Side-chain swaps in a minibinder against a protein-tyrosine-phosphatase

The target is a protein-tyrosine-phosphatase from Roseibium hamelinense.

Target sequence: MVKTTILFVCRDNALLGPLAEAYLNRVSSGMVRAFSAGLVPAGSLNSSVPKLLSAHGASAKGLGPKSVDVFLQPHAPMPDIVVHLEDLKSFGRQLDWVNDAKTQVWDIVSSPYRDATSAVAADCFQKIRACVDQIIDPKAHGAARPEHPFYELGLTA

Starting minibinder: MKRYPSLVLNKNEDMIRVSIMGVPKSLLEEIKEDVKSGKMDVKSIQENDSSYLDIYSVLYSLSKEKEAEEFLEKIAKEAEKEYGEKVEILKRR

A model of the two together, with the target as the first chain:
Amino acid sequence: MVKTTILFVCRDNALLGPLAEAYLNRVSSGMVRAFSAGLVPAGSLNSSVPKLLSAHGASAKGLGPKSVDVFLQPHAPMPDIVVHLEDLKSFGRQLDWVNDAKTQVWDIVSSPYRDATSAVAADCFQKIRACVDQIIDPKAHGAARPEHPFYELGLTA
Amino acid sequence: MKRYPSLVLNKNEDMIRVSIMGVPKSLLEEIKEDVKSGKMDVKSIQENDSSYLDIYSVLYSLSKEKEAEEFLEKIAKEAEKEYGEKVEILKRR
């Protein structure tokens, strides 16, 4: 079975990526497969991640920061879609994907942060959930139009 | 086309991270055993439960950079046997 694969990319893969990865995998019911990685992966998840996920039926089991560099070597397996969860150019990195994967940017972070507080983490997760829910049920959010940022994900079946 | 192993060393201000993807299962089990005997400040073991992705990460303190490099070089050598040619290591500092 071949599923559409989505890679979420963020700075440290301690908060944004794990939240997006776990929630999408939870609510997609096998329609897509998500994973996440960071430019400069942290040593551990942000402490808010497990509680936020469990409150929405998802699990932090098996999650952790991962390096985006594993996907940047020649012949590396490539995701079909790459989603940037923050402005990665401000960190001095430009990612050049080998397979010309489609790249999207989600507007998740309202203000830059160094260490996300629980309030910042909850706000980011709310925005992540809104974007993911539109992938799963675009009609429920009135986003059935092709210009919706995730419209093509609903066409993979 | 053969799947190419992805072997990465990342260094930042706090730690050394070794990331391993696409190695044979028997080699991955050997790696996990070596980690049990390793001297690590922080451990992060992360494998996605999917047919597309199997990333194993090992974290070392900055004082262990040489040990991390030697460990990853050993893995590259073992992977070379499976791949049939030299396996490159990406170092990102």
């Amino acid at each position: 079975m071949v599923k559409t694969t989505i890679l979420f990319v963020c700075r440290d893969n301690a908060l944004l990526g794990p939240l997006a990865e776990a929630y999408l995998n939870r609510v997609s019911s096998g329609m897509v497969r998500a994973f996440s990685a960071g430019l400069v992966p942290a040593g551990s998840l942000n402490s808010s991640v497990p509680k936020l996920l469990s409150a929405h039926g998802a699990s932090a089991k098996g999650l952790g920061p991962k390096s985006v560099d594993v996907f940047l070597q020649p012949h590396a397996p490539m995701p079909d879609i790459v989603v940037h969860l923050e402005d990665l150019k401000s960190f001095g990195r430009q990612l050049d994907w080998v397979n010309d994967a489609k790249t999207q940017v989600w507007d998740i972070v309202s203000s830059p942060y160094r260490d996300a507080t629980s309030a910042v983490a909850a706000d980011c997760f709310q925005k992540i959930r809104a974007c993911v829910d539109q992938i799963i049920d675009p009609k429920a959010h009135g986003a059935a139009r092709p210009e919706h940022p995730f419209y093509e994900l609903g066409l993979t079946a | 086309m053969k799947r190419y192993p992805s072997l990465v060393l990342n260094k930042n201000e706090d730690m050394i991270r070794v990331s391993i993807m696409g190695v044979p299962k028997s080699l991955l089990e050997e790696i996990k055993e070596d980690v049990k005997s390793g001297k690590m400040d922080v451990k992060s073991i992360q494998e996605n439960d999917s047919s597309y992705l199997d990333i194993y990460s090992v974290l070392y303190s900055l004082s262990k950079e040489k040990e991390a490099e030697e460990f990853l070089e050993k893995i590259a050598k073992e992977a070379e046997k499976e791949y049939g040619e030299k396996v490159e290591i990406l170092k990102r500092r």

All structures and binding effects here are computed predictions, and it would take experiments to confirm them.

What does R17I do to the starting design? Arg17, on the binder's second strand, lies against the target's Pro41 and hydrogen-bonds to the backbone of Ala42 and Pro65. The swap is predicted to be deleterious. Isoleucine keeps the Pro41 contact but has no polar group to offer either target loop, and new contacts elsewhere apparently do not make up for the lost bonds.

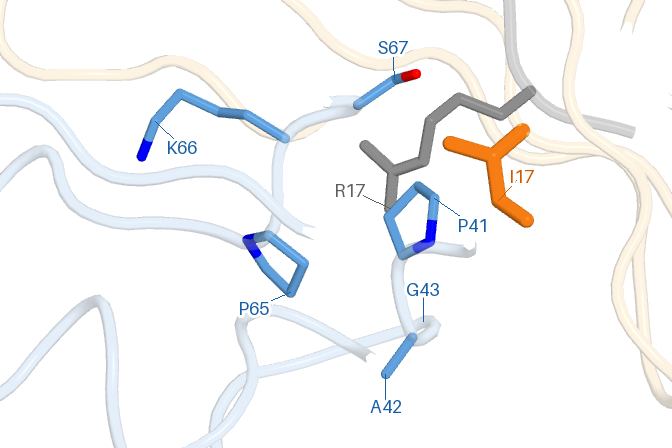
R17I near the target's Pro41, Ala42 and Pro65, with the old side chain gray, the new one orange and target residues blue. Here and below, any dashes link polar atoms that lie close in one sampled model; a bond that most other predictions lack is treated as absent in the text.

How does V8I fare? Val8, on the binder's first strand, rests on the target's Asp69 and Val70. The predicted effect is neutral. The larger isoleucine also reaches the target's Gln73, but the binder's Ser6 loses its hold on Val70, so gains and losses may cancel.

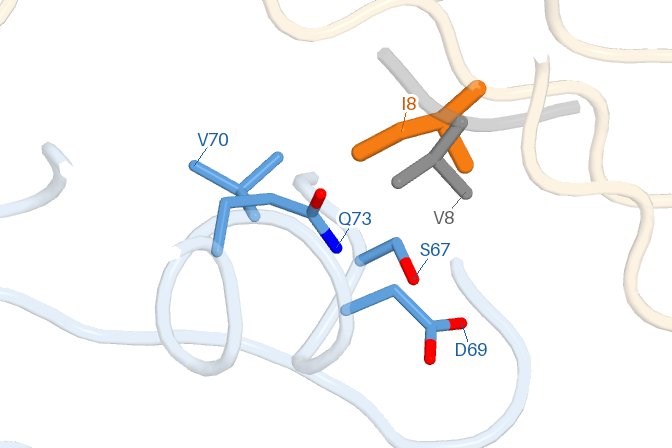
V8I beside the target's Asp69, Val70 and Gln73.

What follows from Y4F, where the binder's first-strand Tyr4 leans on the target's His75? This mutant is predicted to be neutral. Phenylalanine makes the same contact, suggesting that the tyrosine hydroxyl contributes little in this pose.

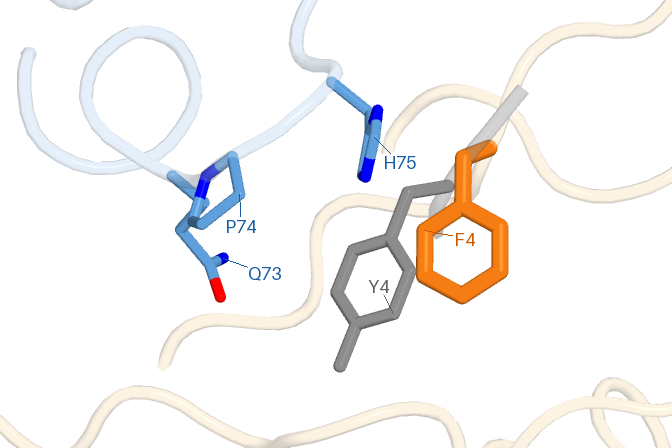
Y4F next to the target's Pro74 and His75.

And P5A? Pro5, next along the binder's strand, has no lasting contact with the target. The swap is predicted to be beneficial, and the mutant becomes the working design. Alanine makes no steady contact either, but the pose shifts: the binder's Arg3 moves from the target's Pro77 to His75, while Tyr4 leaves His75 for Leu72 and forms a backbone hydrogen bond with Gln73. Proline restricts the backbone and lacks an amide hydrogen, so removing it may let the strand settle better against this target loop.

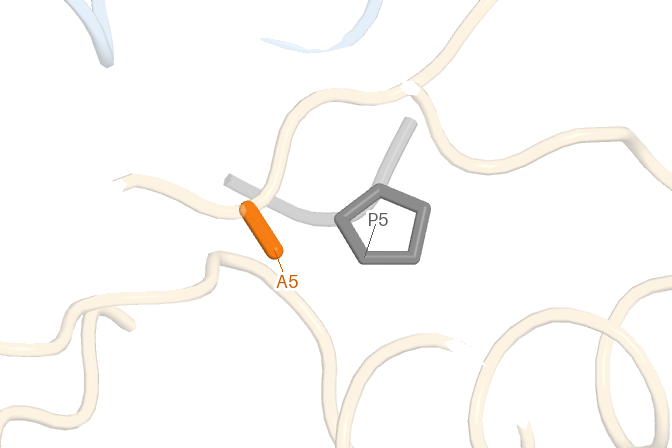
P5A, with the old binder laid onto the new pose and no target residue close enough to draw.

What is the effect of E88K, a charge reversal at a fifth-strand binder residue that has no steady target contact? It is predicted to be deleterious. Lysine only grazes the target's Gln73, while the binder's Tyr4 returns to His75 and gives up Leu72 and its bond to Gln73. The cost may lie in undoing that arrangement, though the contacts do not show how lysine causes it.

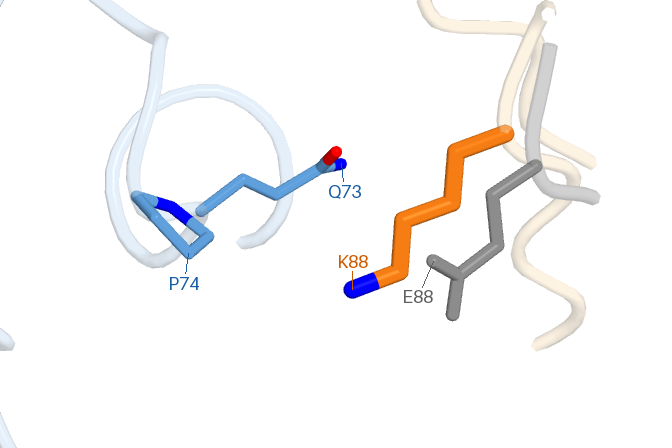
E88K near the target's Gln73 and Pro74, with the old binder laid onto the new pose.

How do V8I, N48H and E88K behave together? In the working design, Val8 brushes the target's Leu39 to Pro41, Ser67 and Asp69, third-strand Asn48 rests on Lys66, and Glu88 has no regular partner. The combination is predicted to be neutral and is not kept. Ile8 and Lys88 touch the target only lightly, His48 sits on the target's Gly64, and the binder's Arg3 and Tyr4 lose contacts. Since E88K alone is unfavorable, the other swaps may offset it.

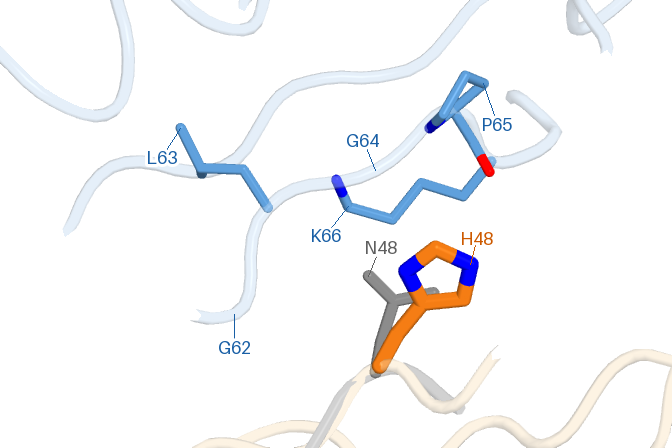
N48H beside the target's Gly64, Pro65 and Lys66.

What about E13W, Q46Y and Y52Q in one mutant? The binder's loop residue Glu13 touches the target's Ala42 and, like third-strand Gln46, hydrogen-bonds to the Gly43 backbone. Tyr52, in another binder loop, covers the target's Arg33 and Phe35. The set is predicted to be strongly deleterious, and no reliable pose emerges. Bulky rings replace polar side chains at a tight loop while an aromatic contact is removed elsewhere. Any of these changes could be responsible.

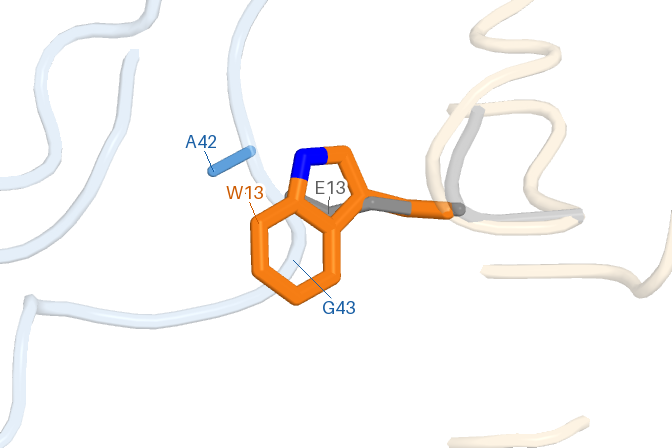
E13W by the target's Ala42 and Gly43, with the mutant laid onto the earlier design's pose.

What does L53A do? Leu53, on the binder's fourth strand, nestles among the target's Phe35, Lys66, Phe71 and Pro77. The prediction is neutral, so leucine stays. Alanine retains only Pro77, but the binder's Ser6 gains a hydrogen bond to the target's Asp69 and Val8 settles on Val40. These gains may compensate for the lost hydrophobic packing.

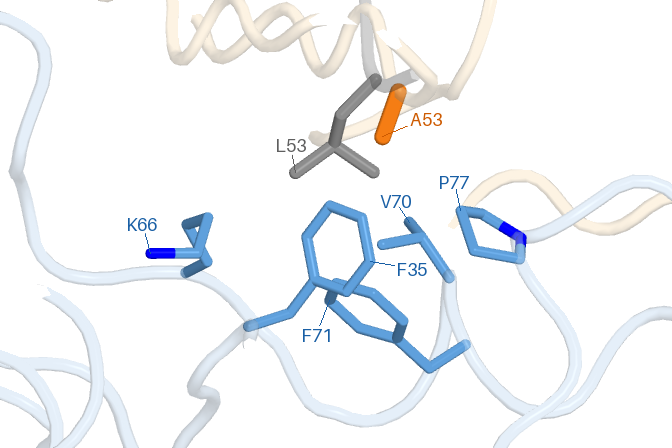
L53A among the target's Phe35, Lys66, Phe71 and Pro77.

How does the binder respond to I45V, at a third-strand position with no sustained target contact? This swap is predicted to be neutral. Valine also stays clear of the target, and as another beta-branched residue it probably suits the strand equally well.

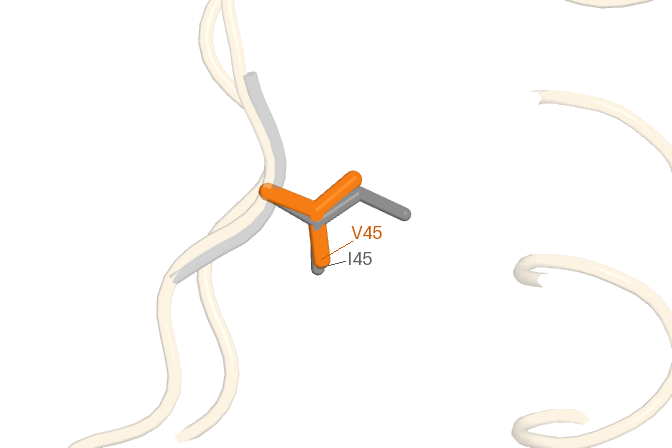
I45V, with no target residue near enough to draw.

What happens with Y52E, which puts an acid in place of the binder ring lying on the target's Arg33 and Phe35? A deleterious effect is predicted. Glutamate forms a salt bridge with Arg33 but loses Phe35, and the binder's Arg3 and Tyr4 lose their contacts with the target's Leu72 to His75 stretch. An exposed charge pair is probably a poor trade for a ring that spans both an arginine and a phenylalanine.

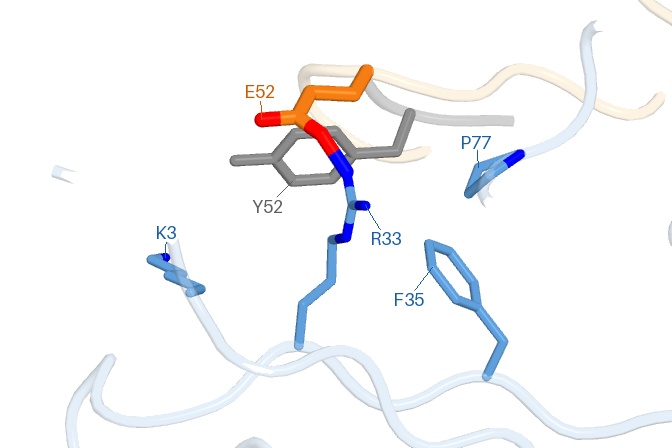
Y52E facing the target's Arg33 and Phe35.

What comes of combining N48H, E88K and L90I? The binder's Asn48 touches the target's Lys66, Glu88 has no steady contact, and fifth-strand Leu90 lies against Asp69. The trio is predicted to be beneficial, and all three swaps enter the working design. His48 spans the target's Gly64 and Lys66, Lys88 makes no lasting contact, and Ile90 stays on Asp69. Broader coverage by the histidine ring may help, but N48H and E88K also appear in the neutral mutant containing V8I, so no single swap can take the credit.

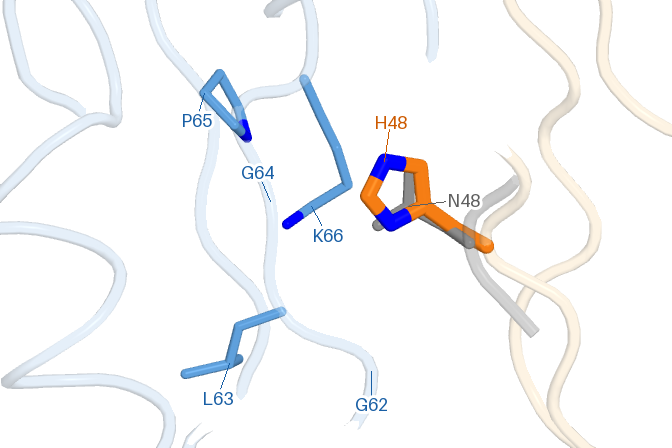
N48H alongside the target's Gly64 and Lys66.

How does R17K compare with this working design? The binder's Arg17 still lies on the target's Pro41 and bonds to the Ala42 and Pro65 backbone. The swap is predicted to be strongly deleterious, leaving no dependable pose. Lysine keeps the charge, but probably cannot bridge two loops as arginine's broad guanidinium group does.

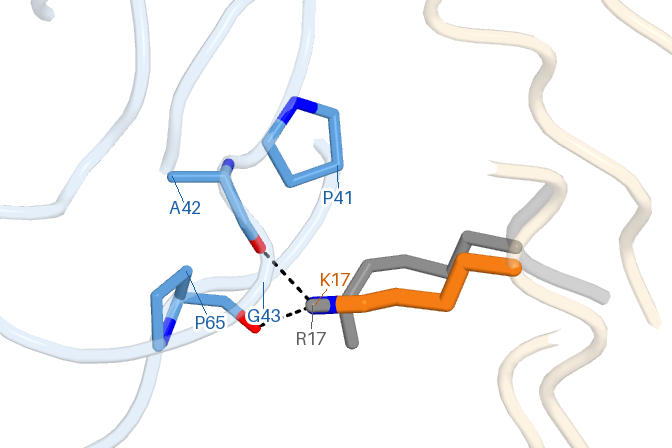
R17K near the target's Pro41, Ala42 and Pro65.

What if R17Q puts an uncharged amide at that same binder position? This too is predicted to be strongly deleterious. Glutamine keeps the target's Pro41 and the bond to Pro65 but misses Ala42, and the binder's Ile55 comes off Lys66. None of the three replacements shows both backbone bonds, which suggests that arginine's reach and multiple hydrogen-bond donors matter together.

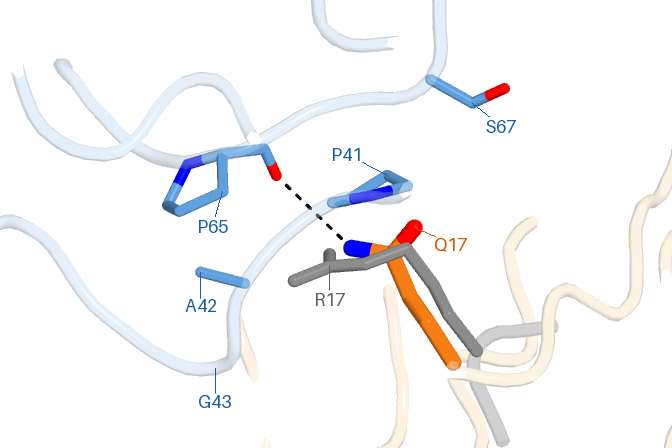
R17Q between the target's Pro41, Ala42 and Pro65.

How does a mutant with R3I, S19D and R92L fare? The binder's Arg3 rests on the target's His75, and second-strand Ser19 skims Val70. Fifth-strand Arg92 forms a salt bridge with the target's Asp69 and also touches the like-charged Arg93. The predicted effect is strongly deleterious, with no trustworthy pose. Losing the salt bridge or placing an acid beside a hydrophobic valine could hurt, as could losing Arg3, but the effects cannot be separated.

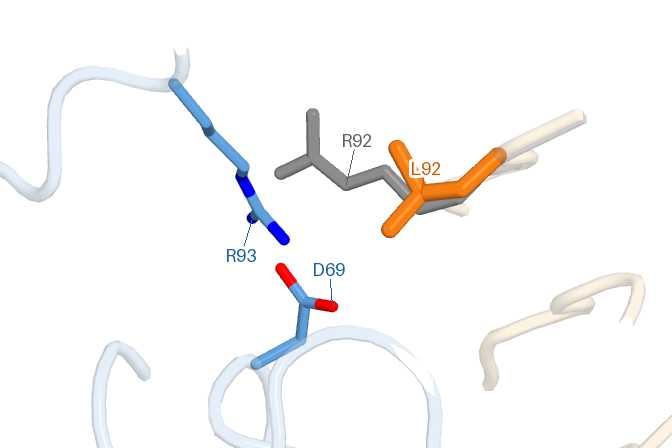
R92L beside the target's Asp69 and Arg93.

What does L53A do now that the binder carries His48, Lys88 and Ile90? Leu53 again contacts the target's Phe35, Lys66, Phe71 and Pro77. Here the swap is predicted to be strongly deleterious. Alanine has no steady contact left, and the binder's Tyr4 and Ile55 lose Leu72 and Lys66, respectively. The compensating contacts seen earlier are not gained this time. This design seems to depend more on the leucine, showing that tolerance in one background need not carry over to another.

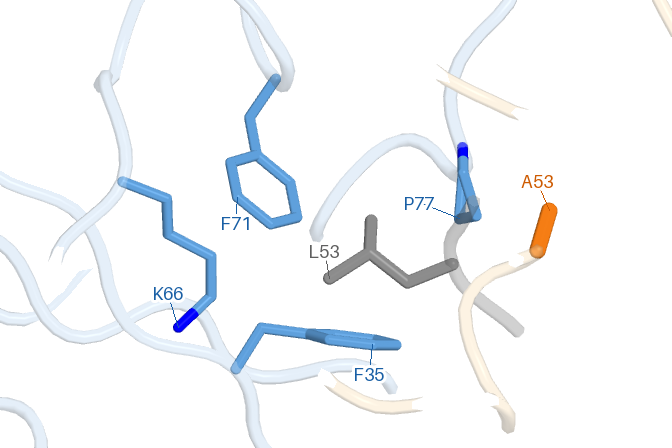
L53A facing the target's Phe35, Phe71 and Pro77.

What is the result of Y4H? The binder's Tyr4 now lies against the target's Leu72 and Gln73, with a backbone hydrogen bond to Gln73. The swap is predicted to be beneficial and joins the working design. Histidine keeps the same contacts, so they do not explain the gain. Its smaller polar ring may simply fit this loop edge better.

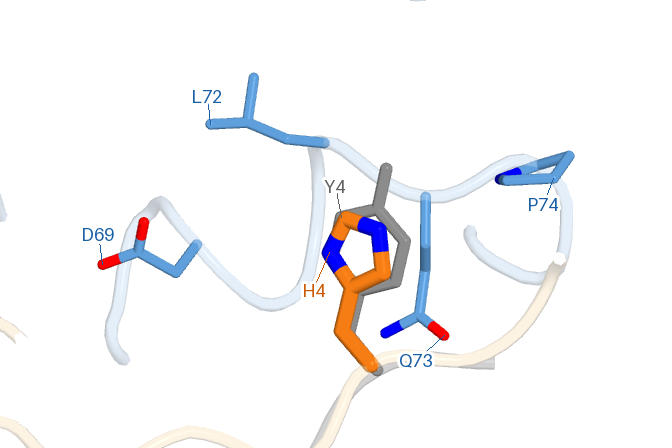
Y4H next to the target's Leu72 and Gln73.

And R92S, at the binder arginine that pairs with the target's Asp69 and sits close to Arg93? This mutant is predicted to be strongly deleterious. Serine hydrogen-bonds to both target residues and removes the like-charge pairing, but gives up the salt bridge and the long side chain's packing. Those appear to be worth more than the relief from repulsion.

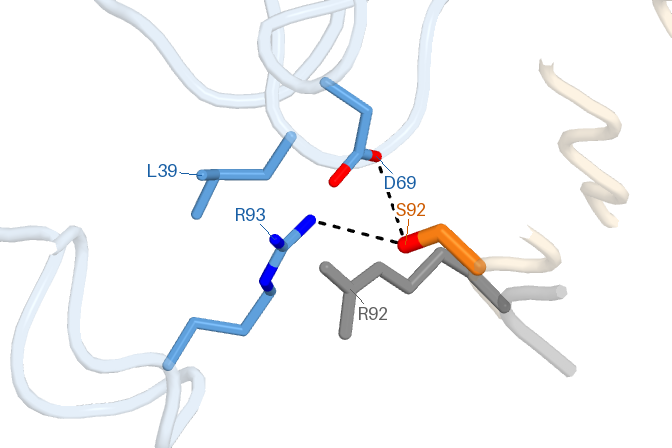
R92S near the target's Asp69 and Arg93.

The best design overall carries Y4H, P5A, N48H, E88K and L90I. It has a confidently modelled interface and is predicted to be a large improvement on the start.

Final minibinder: MKRHASLVLNKNEDMIRVSIMGVPKSLLEEIKEDVKSGKMDVKSIQEHDSSYLDIYSVLYSLSKEKEAEEFLEKIAKEAEKEYGEKVKIIKRR

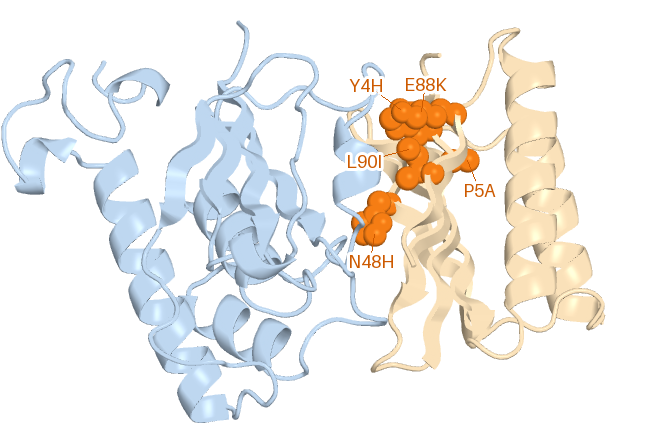
The final complex, with the target pale blue, the binder pale orange and side chains that differ from the start as orange spheres.

For this target, the predictions favor three anchors on the binder: arginine at 17 to bridge the target's Ala42 and Pro65 backbone, arginine at 92 to pair with Asp69, and hydrophobic leucine at 53 to fill the patch formed by Phe35, Phe71 and Pro77. Beside that patch, they prefer tyrosine to glutamate at binder position 52, over the target's Arg33 and Phe35. On the first strand they favor alanine at 5 and histidine at 4, whose backbone bonds to the target's Gln73.

The binder's His48, Lys88 and Ile90 are supported only as a set. Polar Glu13 and Gln46 bond to the target's Gly43 backbone and seem worth keeping, although neither is tested alone. The predictions argue against replacing Arg17 even with lysine, shrinking Leu53 or Arg92, restoring proline at 5, or introducing Lys88 by itself. Conservative swaps at binder positions 8 and 45 appear tolerated but bring no predicted gain.